# Nanobody mutations against an EfeO-type cupredoxin-like domain

The target is an EfeO-type cupredoxin-like domain-containing protein from Intrasporangiaceae.

Target sequence: MPAPATVDLAVGEQLTLVVTSDHDDELHLHGFDVEDKLKAGVPTTVTVTGKDPGIYEVETHEPPLRLLKIAVR

Starting nanobody, numbered sequentially along its chain: QVQLQESGGGLVQAGGSLRLSCAASGTDLSIHYTGWYRQAPGKERELVAGIDSGGSTNYADSVKGRFTISRDNAKNTVYLQMNSLKPEDTAVYYCAVIIIVRGPIPIVYLYWGQGTQVTVSS

Predicted starting complex, target first:
């Protein structure tokens, strides 16, 4: 369950996130069809647009870890 | 520079207890999310317990009632008290901190510790 925070995103608006991990990994934004590689120590920038209202997970895959939630409303 | 140091792992008999520590430098754990994760041989790393900035906690079902996460803000340290240990708790235990810098462009940092081995013998 352990996503630590929620970031709000209005329908029709853009959200830009910058994610940096100290390990190589893969970033996944559920509901936005975004998968990016994370390189250790290198900032990764992702921009998404709010379309459907809902709560969406932002997580890594290697290892699986929930970073935050995006609340589209 | 953010650094996390785990300690407190070791060999323990089933039914025993251990207390793990995750001491941080370069960041204040009291305002971020800190979690304990574990990885058994041949398995994916999984969440064990987490604690948020408000002190709210969550646990994996497999450890609920046996493990307790806590934070000592004065020592900038997060603990995992592990009671009633079972052989299936054997793993390398990692702490991680998720740092979110809020603003028009949120910035997320993820830092991992190096891990501490916990071995529970039957």

Every structure and binding outcome here comes from computation, with nothing measured.

## Mutant 1

The starting design is the first reference, meaning the best design so far. Its Asp52, in CDR2, has no lasting target contact. What does Asp52 to Leu do?

Result: The mutation is predicted to be harmless, and the reference stays. Leucine reaches target Pro2, but this nonpolar contact apparently adds little.

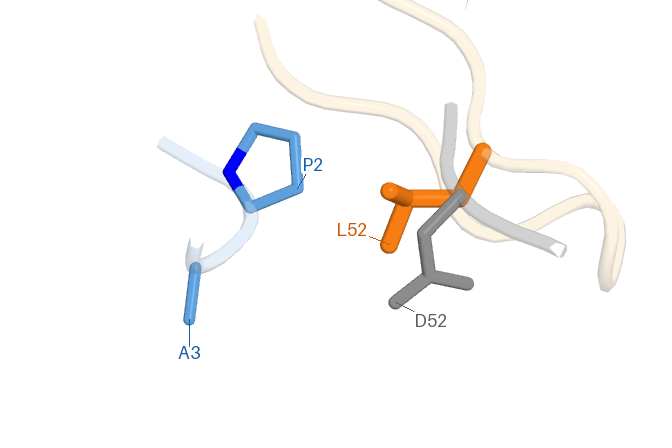
Asp52 to Leu near target Pro2 and Ala3, with the old side chain gray, the new one orange and target residues blue. The close-ups each come from a single predicted structure, whose polar contacts are dashed; only those that persist from model to model count as bonds in the text.

## Mutant 2

Binder Tyr33 (CDR1) rests against target Pro2 and Pro4. In CDR3, Ile98 touches target Pro4, Leu65 and Leu67, while Leu110 touches Ser21 and Leu65 and forms backbone hydrogen bonds with Thr20 and Asp22. What follows from Tyr33 to Ile, Ile98 to Asn and Leu110 to Val?

Result: The predicted effect is strongly negative, and the binder cannot be placed reliably. Polar asparagine may suit the nonpolar patch poorly, but any of the mutations could be responsible.

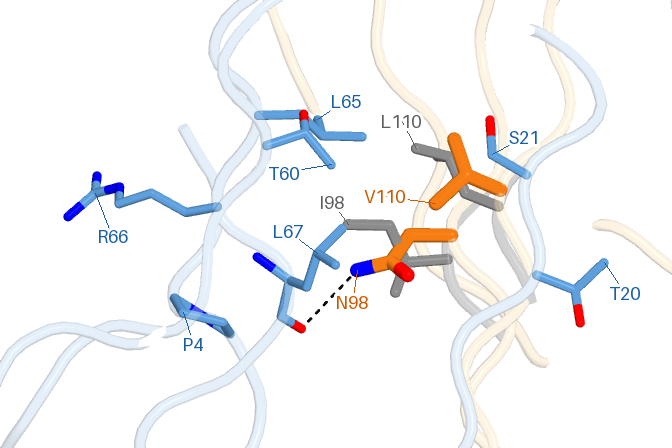
Leu110 to Val and Ile98 to Asn, with target Pro4, Ser21, Leu65 and Leu67.

## Mutant 3

Binder His32, in CDR1, makes no consistent target contact. Does His32 to Asp matter?

Result: It is predicted to be helpful, and this mutant becomes the reference. Aspartate makes no consistent contact either, so the contacts do not explain the gain.

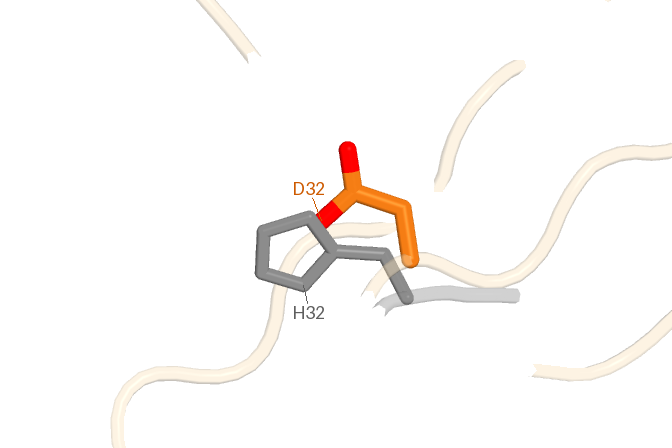
His32 to Asp, with no target residue near enough to draw.

## Mutant 4

Binder Val108, in CDR3, hydrogen-bonds through its backbone to target Val18 and Thr20 and nestles against Val19 and Leu67. How does Val108 to Ile fare?

Result: The predicted effect is negative. Isoleucine keeps those contacts and reaches target Leu68, but binder Trp112 loses target Leu65. The extra bulk may shift neighboring packing in this reference.

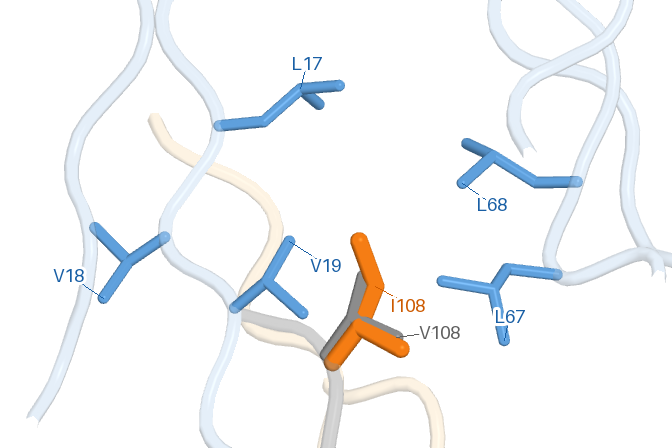
Val108 to Ile among target Val18, Val19, Leu67 and Leu68.

## Mutant 5

Binder Ile107, in CDR3, lies against target Val18. What about Ile107 to Arg?

Result: The predicted effect is neutral, so the reference is unchanged. Arginine only grazes Val18, suggesting that close side-chain packing matters little here.

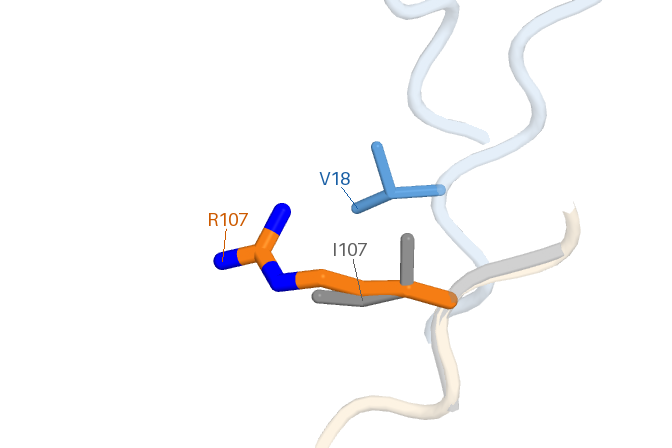
Ile107 to Arg beside target Val18.

## Mutant 6

In the current reference, binder Tyr33 contacts target Ala3 and Ala5. What happens with Tyr33 to Phe?

Result: This is predicted to be harmless, though it is not carried forward. The ring now meets target Pro2, and the tyrosine hydroxyl seems dispensable.

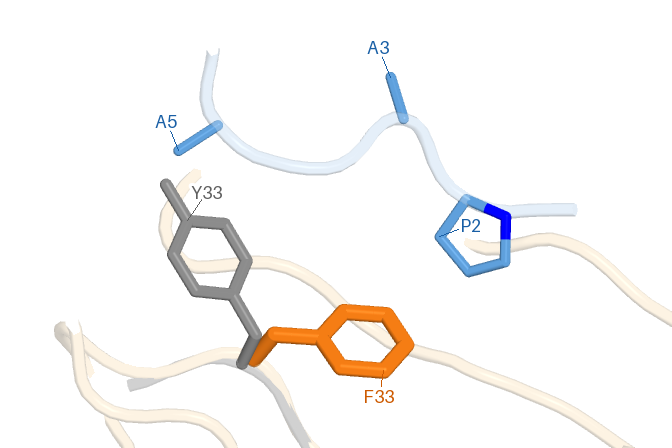
Tyr33 to Phe near target Pro2, Ala3 and Ala5.

## Mutant 7

Starting again from binder Tyr33 against target Ala3 and Ala5, what does Tyr33 to Leu do?

Result: Leucine is predicted to be harmful. It merely brushes target Pro2. Since phenylalanine is tolerated, a broad aromatic ring probably covers the target's proline-rich N-terminus better.

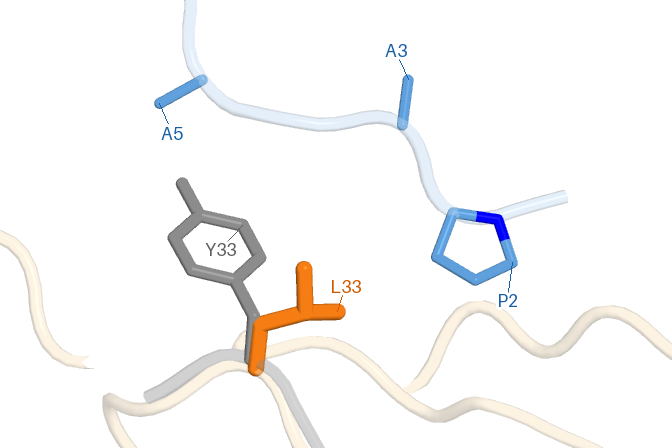
Tyr33 to Leu near target Pro2, Ala3 and Ala5.

## Mutant 8

Binder Asp52 has no lasting contact. Binder Val108 and Leu110 make their backbone bonds, with Val108 touching target Val19 and Leu67, and Leu110 touching Ser21, Leu65 and Leu67. How do Asp52 to Asn, Val108 to Ala and Leu110 to Phe fare together?

Result: The combination is predicted to be very harmful, and no dependable binding arrangement emerges. Alanine may leave a cavity and phenylalanine may crowd its site, but no mutation is isolated.

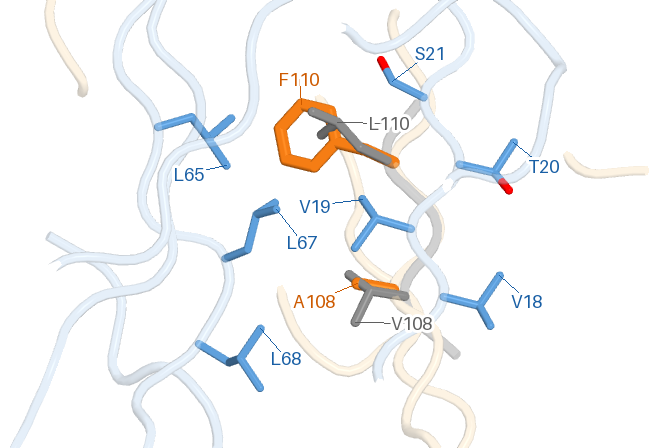
Leu110 to Phe and Val108 to Ala, overlaid on the reference pose, with target Val19, Ser21, Leu65 and Leu67.

## Mutant 9

Binder Pro106, in CDR3, touches target Val7, Leu15 and Leu17 and shares a backbone hydrogen bond with Val18. What comes of Pro106 to Ile?

Result: The predicted effect is positive, making this the new reference. Isoleucine keeps Val7, Leu17 and the Val18 bond, and adds a backbone bond with target Thr16. Unlike proline, it has a backbone NH to donate, which likely extends the pairing with the target strand. Binder Ile100 also gains target Leu68, while Ile107 loosens from Val18.

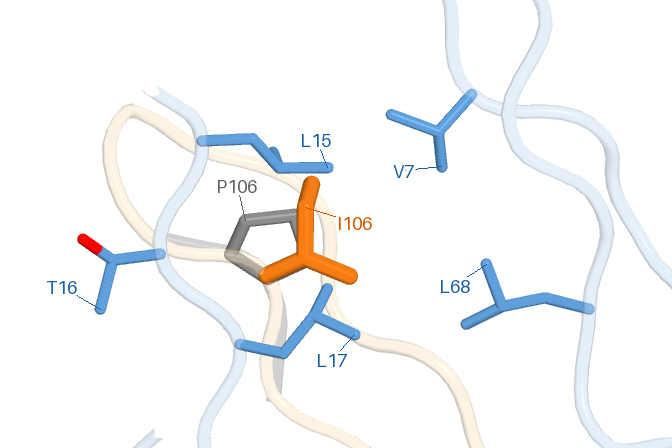
Pro106 to Ile with target Val7, Leu15, Thr16 and Leu17.

## Mutant 10

In the binder's CDR3, Arg102 hydrogen-bonds to the backbone of target Thr6, Leu110 pairs with Thr20 and Asp22 while touching Ser21 and Leu65, and Tyr111 lies against Asp22. What about Arg102 to Gln, Leu110 to Lys and Tyr111 to Leu?

Result: Together they have a negative predicted effect. Lysine keeps leucine's contacts, adding a salt bridge to target Asp25 and hydrogen bonds to Thr60 and the Pro63 backbone. Leu111 still meets Asp22, and binder Tyr33 and Asp52 gain contacts. However, Gln102 loses Thr6, and binder Arg45 and Trp112 lose target Pro63 and Leu65, respectively. The new polar bonds may not repay these losses and the cost of partly burying a charge.

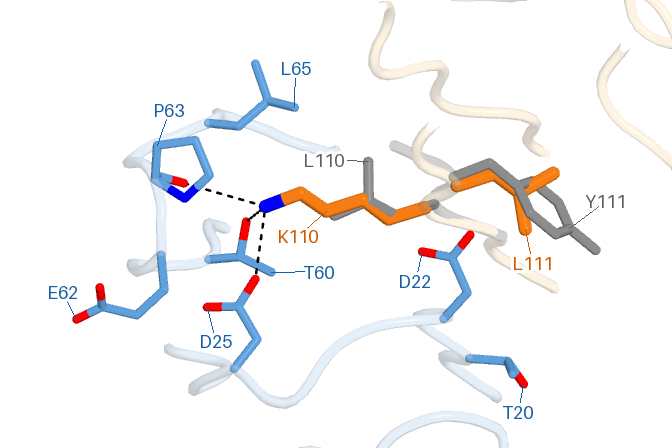
Leu110 to Lys and Tyr111 to Leu, with target Asp22, Asp25, Thr60, Pro63 and Leu65.

## Mutant 11

Binder Asn58 (CDR2) touches target Met1 and Pro2, and Arg102 bonds to target Thr6. Binder Ile106 pairs with target Thr16 and Val18 and touches Val7 and Leu17. What do Asn58 to Gln, Arg102 to His and Ile106 to Leu do?

Result: The set is predicted to be harmless, and the reference stands. Gln58 retains only Pro2, and His102 just skims Val7. Leu106 preserves isoleucine's contacts and adds target Leu68, consistent with the backbone mattering more here than the exact side-chain shape.

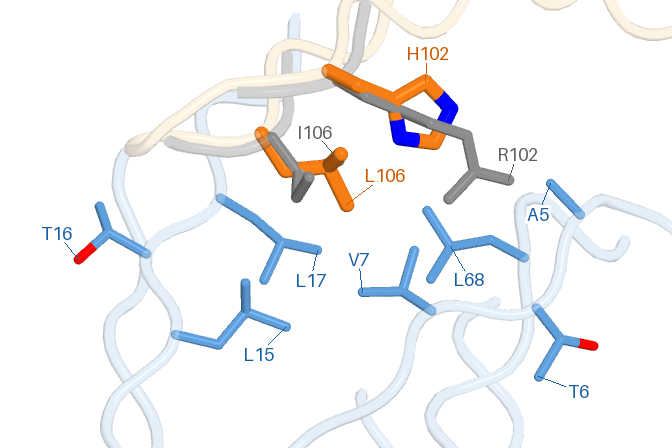
Ile106 to Leu and Arg102 to His, with target Thr6, Val7, Thr16, Leu17 and Leu68.

## Mutant 12

Binder Asp52 has no lasting contact, Thr57 (CDR2) grazes target Pro2, and Ile107 grazes target Val18. How do Asp52 to Leu, Thr57 to Met and Ile107 to Arg fare?

Result: The predicted effect is positive, and all three enter the reference. Leu52 covers target Pro2 and Pro4, Met57 makes no regular contact, and Arg107 still grazes Val18. Binder Tyr33 gains target Pro4 and Leu65, while Ile100 trades Leu68 for Pro4.

A tighter nonpolar cluster around Pro4 may explain the gain. Yet Leu52 and Arg107 were each neutral in earlier references, and Met57 is untested alone, so no single mutation earns the credit.

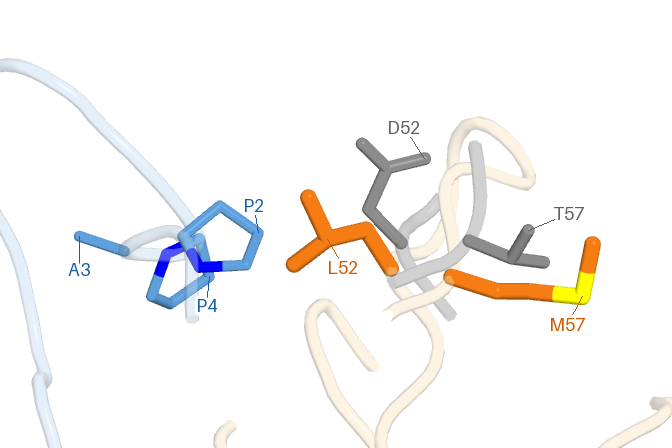
Asp52 to Leu and Thr57 to Met near target Pro2, Ala3 and Pro4.

## Mutant 13

Binder Asn58 now touches target Met1, and Arg102 lightly brushes Ala5 and Thr6. Binder Leu110 pairs with target Thr20 and Asp22 beside Ser21 and Leu65. What follows from Asn58 to Phe, Arg102 to Gly and Leu110 to His?

Result: The predicted effect is strongly negative. Phe58 adds target Pro2, Gly102 loses contact, and His110 keeps leucine's partners, while binder Tyr37 loses target Leu65. These modest changes hardly explain so large a drop. Glycine may loosen the loop, or histidine may fit poorly beside Leu65.

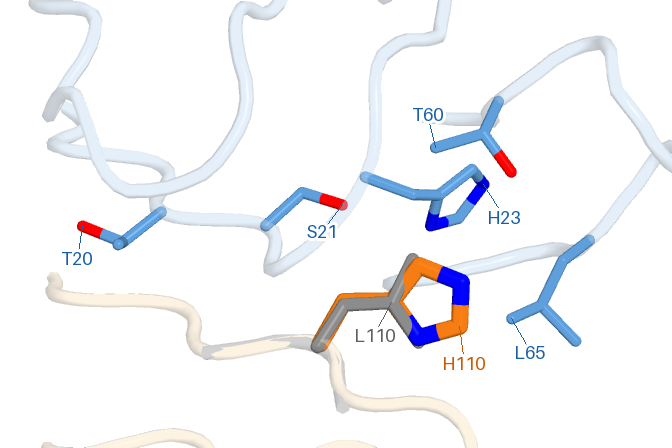
Leu110 to His with target Thr20, Ser21, His23, Thr60 and Leu65.

## Mutant 14

Binder Val108 still pairs with target Val18 and Thr20 and touches Val19 and Leu67. What does Val108 to Ile do in this reference?

Result: This time it is predicted to be harmless, but valine stays. Isoleucine again adds target Leu68. Binder Ile106 gains target Leu15, and Leu52 shifts from Pro2 to Met1. The contrast with mutant 4 suggests that tolerance for extra bulk depends on the surrounding residues.

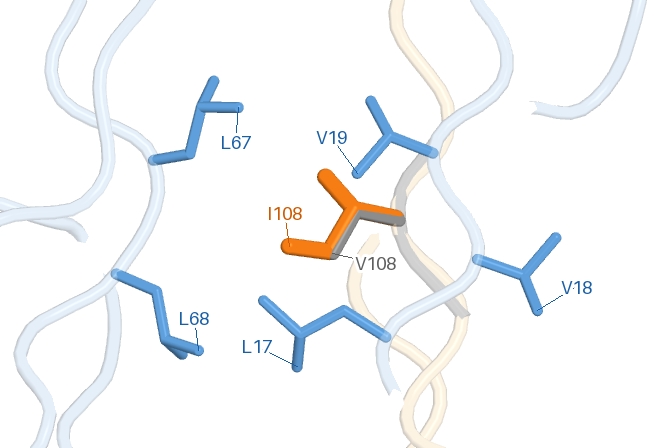
Val108 to Ile among target Leu17, Val19, Leu67 and Leu68.

## Mutant 15

Binder Asn58 contacts target Met1. Does Asn58 to His change anything?

Result: The predicted effect is negligible, and the reference holds. Histidine adds target Pro2, but extra contact at the chain's probably flexible tip seems to count for little.

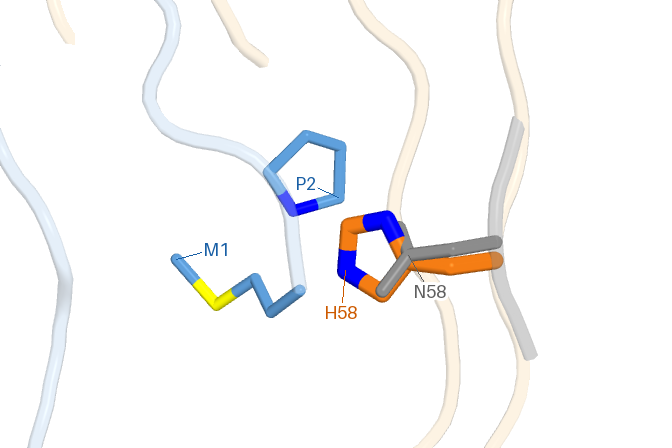
Asn58 to His beside target Met1 and Pro2.

## Mutant 16

Binder Asp32 grazes target Pro4, Leu52 covers Pro2 and Pro4, and Leu110 pairs with Thr20 and Asp22 beside Ser21 and Leu65. What about Asp32 to Asn, Leu52 to Thr and Leu110 to Pro?

Result: The combination is predicted to be harmless and is not kept. Asn32 and Thr52 make no lasting contact. Pro110 touches target Ser21 and Leu67 but loses the backbone bonds. Binder Tyr33 loses target Leu65 and Val108 loses Val19, while Ile100 regains Leu68. The contacts do not explain why so many losses are tolerated.

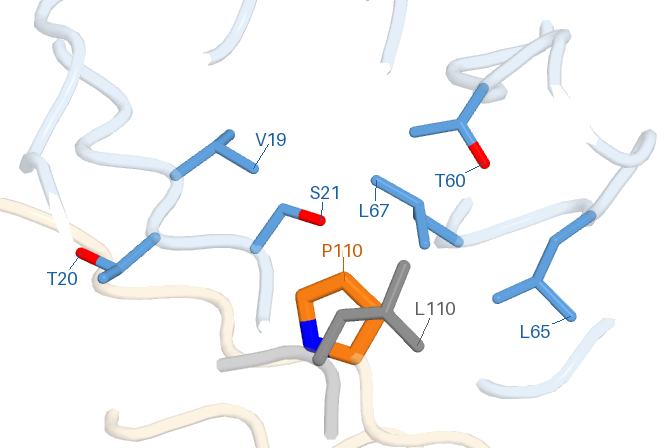
Leu110 to Pro with target Thr20, Ser21, Leu65 and Leu67.

## What does this target want from a binder?

Mutant 12 is the best design overall, predicted to be far better than the start, with a confidently modelled interface. It carries His32 to Asp, Asp52 to Leu, Thr57 to Met, Pro106 to Ile and Ile107 to Arg.

Final sequence: QVQLQESGGGLVQAGGSLRLSCAASGTDLSIDYTGWYRQAPGKERELVAGILSGGSMNYADSVKGRFTISRDNAKNTVYLQMNSLKPEDTAVYYCAVIIIVRGPIIRVYLYWGQGTQVTVSS

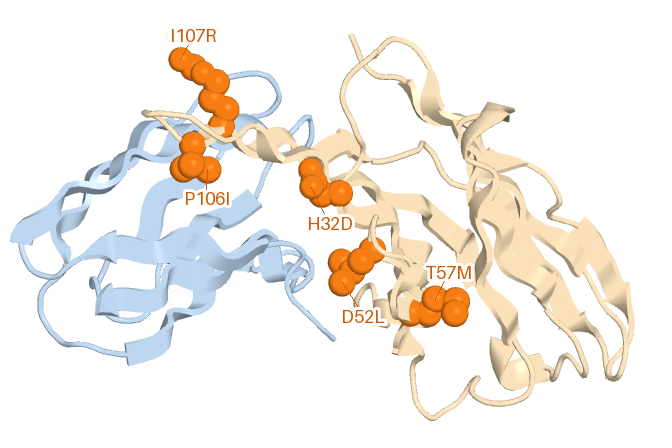
The final complex, with the target pale blue, the binder pale orange and the mutated side chains as orange spheres.

The predictions favor a CDR3 that runs alongside target Thr16 to Asp22, with backbone hydrogen bonds from binder positions 106, 108, 110 and 112. Position 106 suits a nonpolar residue with a backbone NH, such as isoleucine or probably leucine. Valine is the safer choice at 108, against target Val19 and Leu67, while 107 tolerates a charge.

They also favor nonpolar cover for target Pro2, Pro4, Leu65 and Leu67, supplied by an aromatic ring at binder position 33 along with Leu52, Ile98 and Ile100. Framework Tyr37, Arg45 and Trp112 meet target Pro63. Aspartate is preferred over histidine at binder position 32 for unclear reasons, and 58 accepts histidine as readily as asparagine.

The modelled results argue against leucine at binder position 33 and proline at 106. Leucine is the cautious choice at 110: mutants with valine, phenylalanine, lysine or histidine there all fare worse, though always alongside other mutations, and one with proline holds level. Added contacts alone, even a salt bridge, do not guarantee better predicted binding.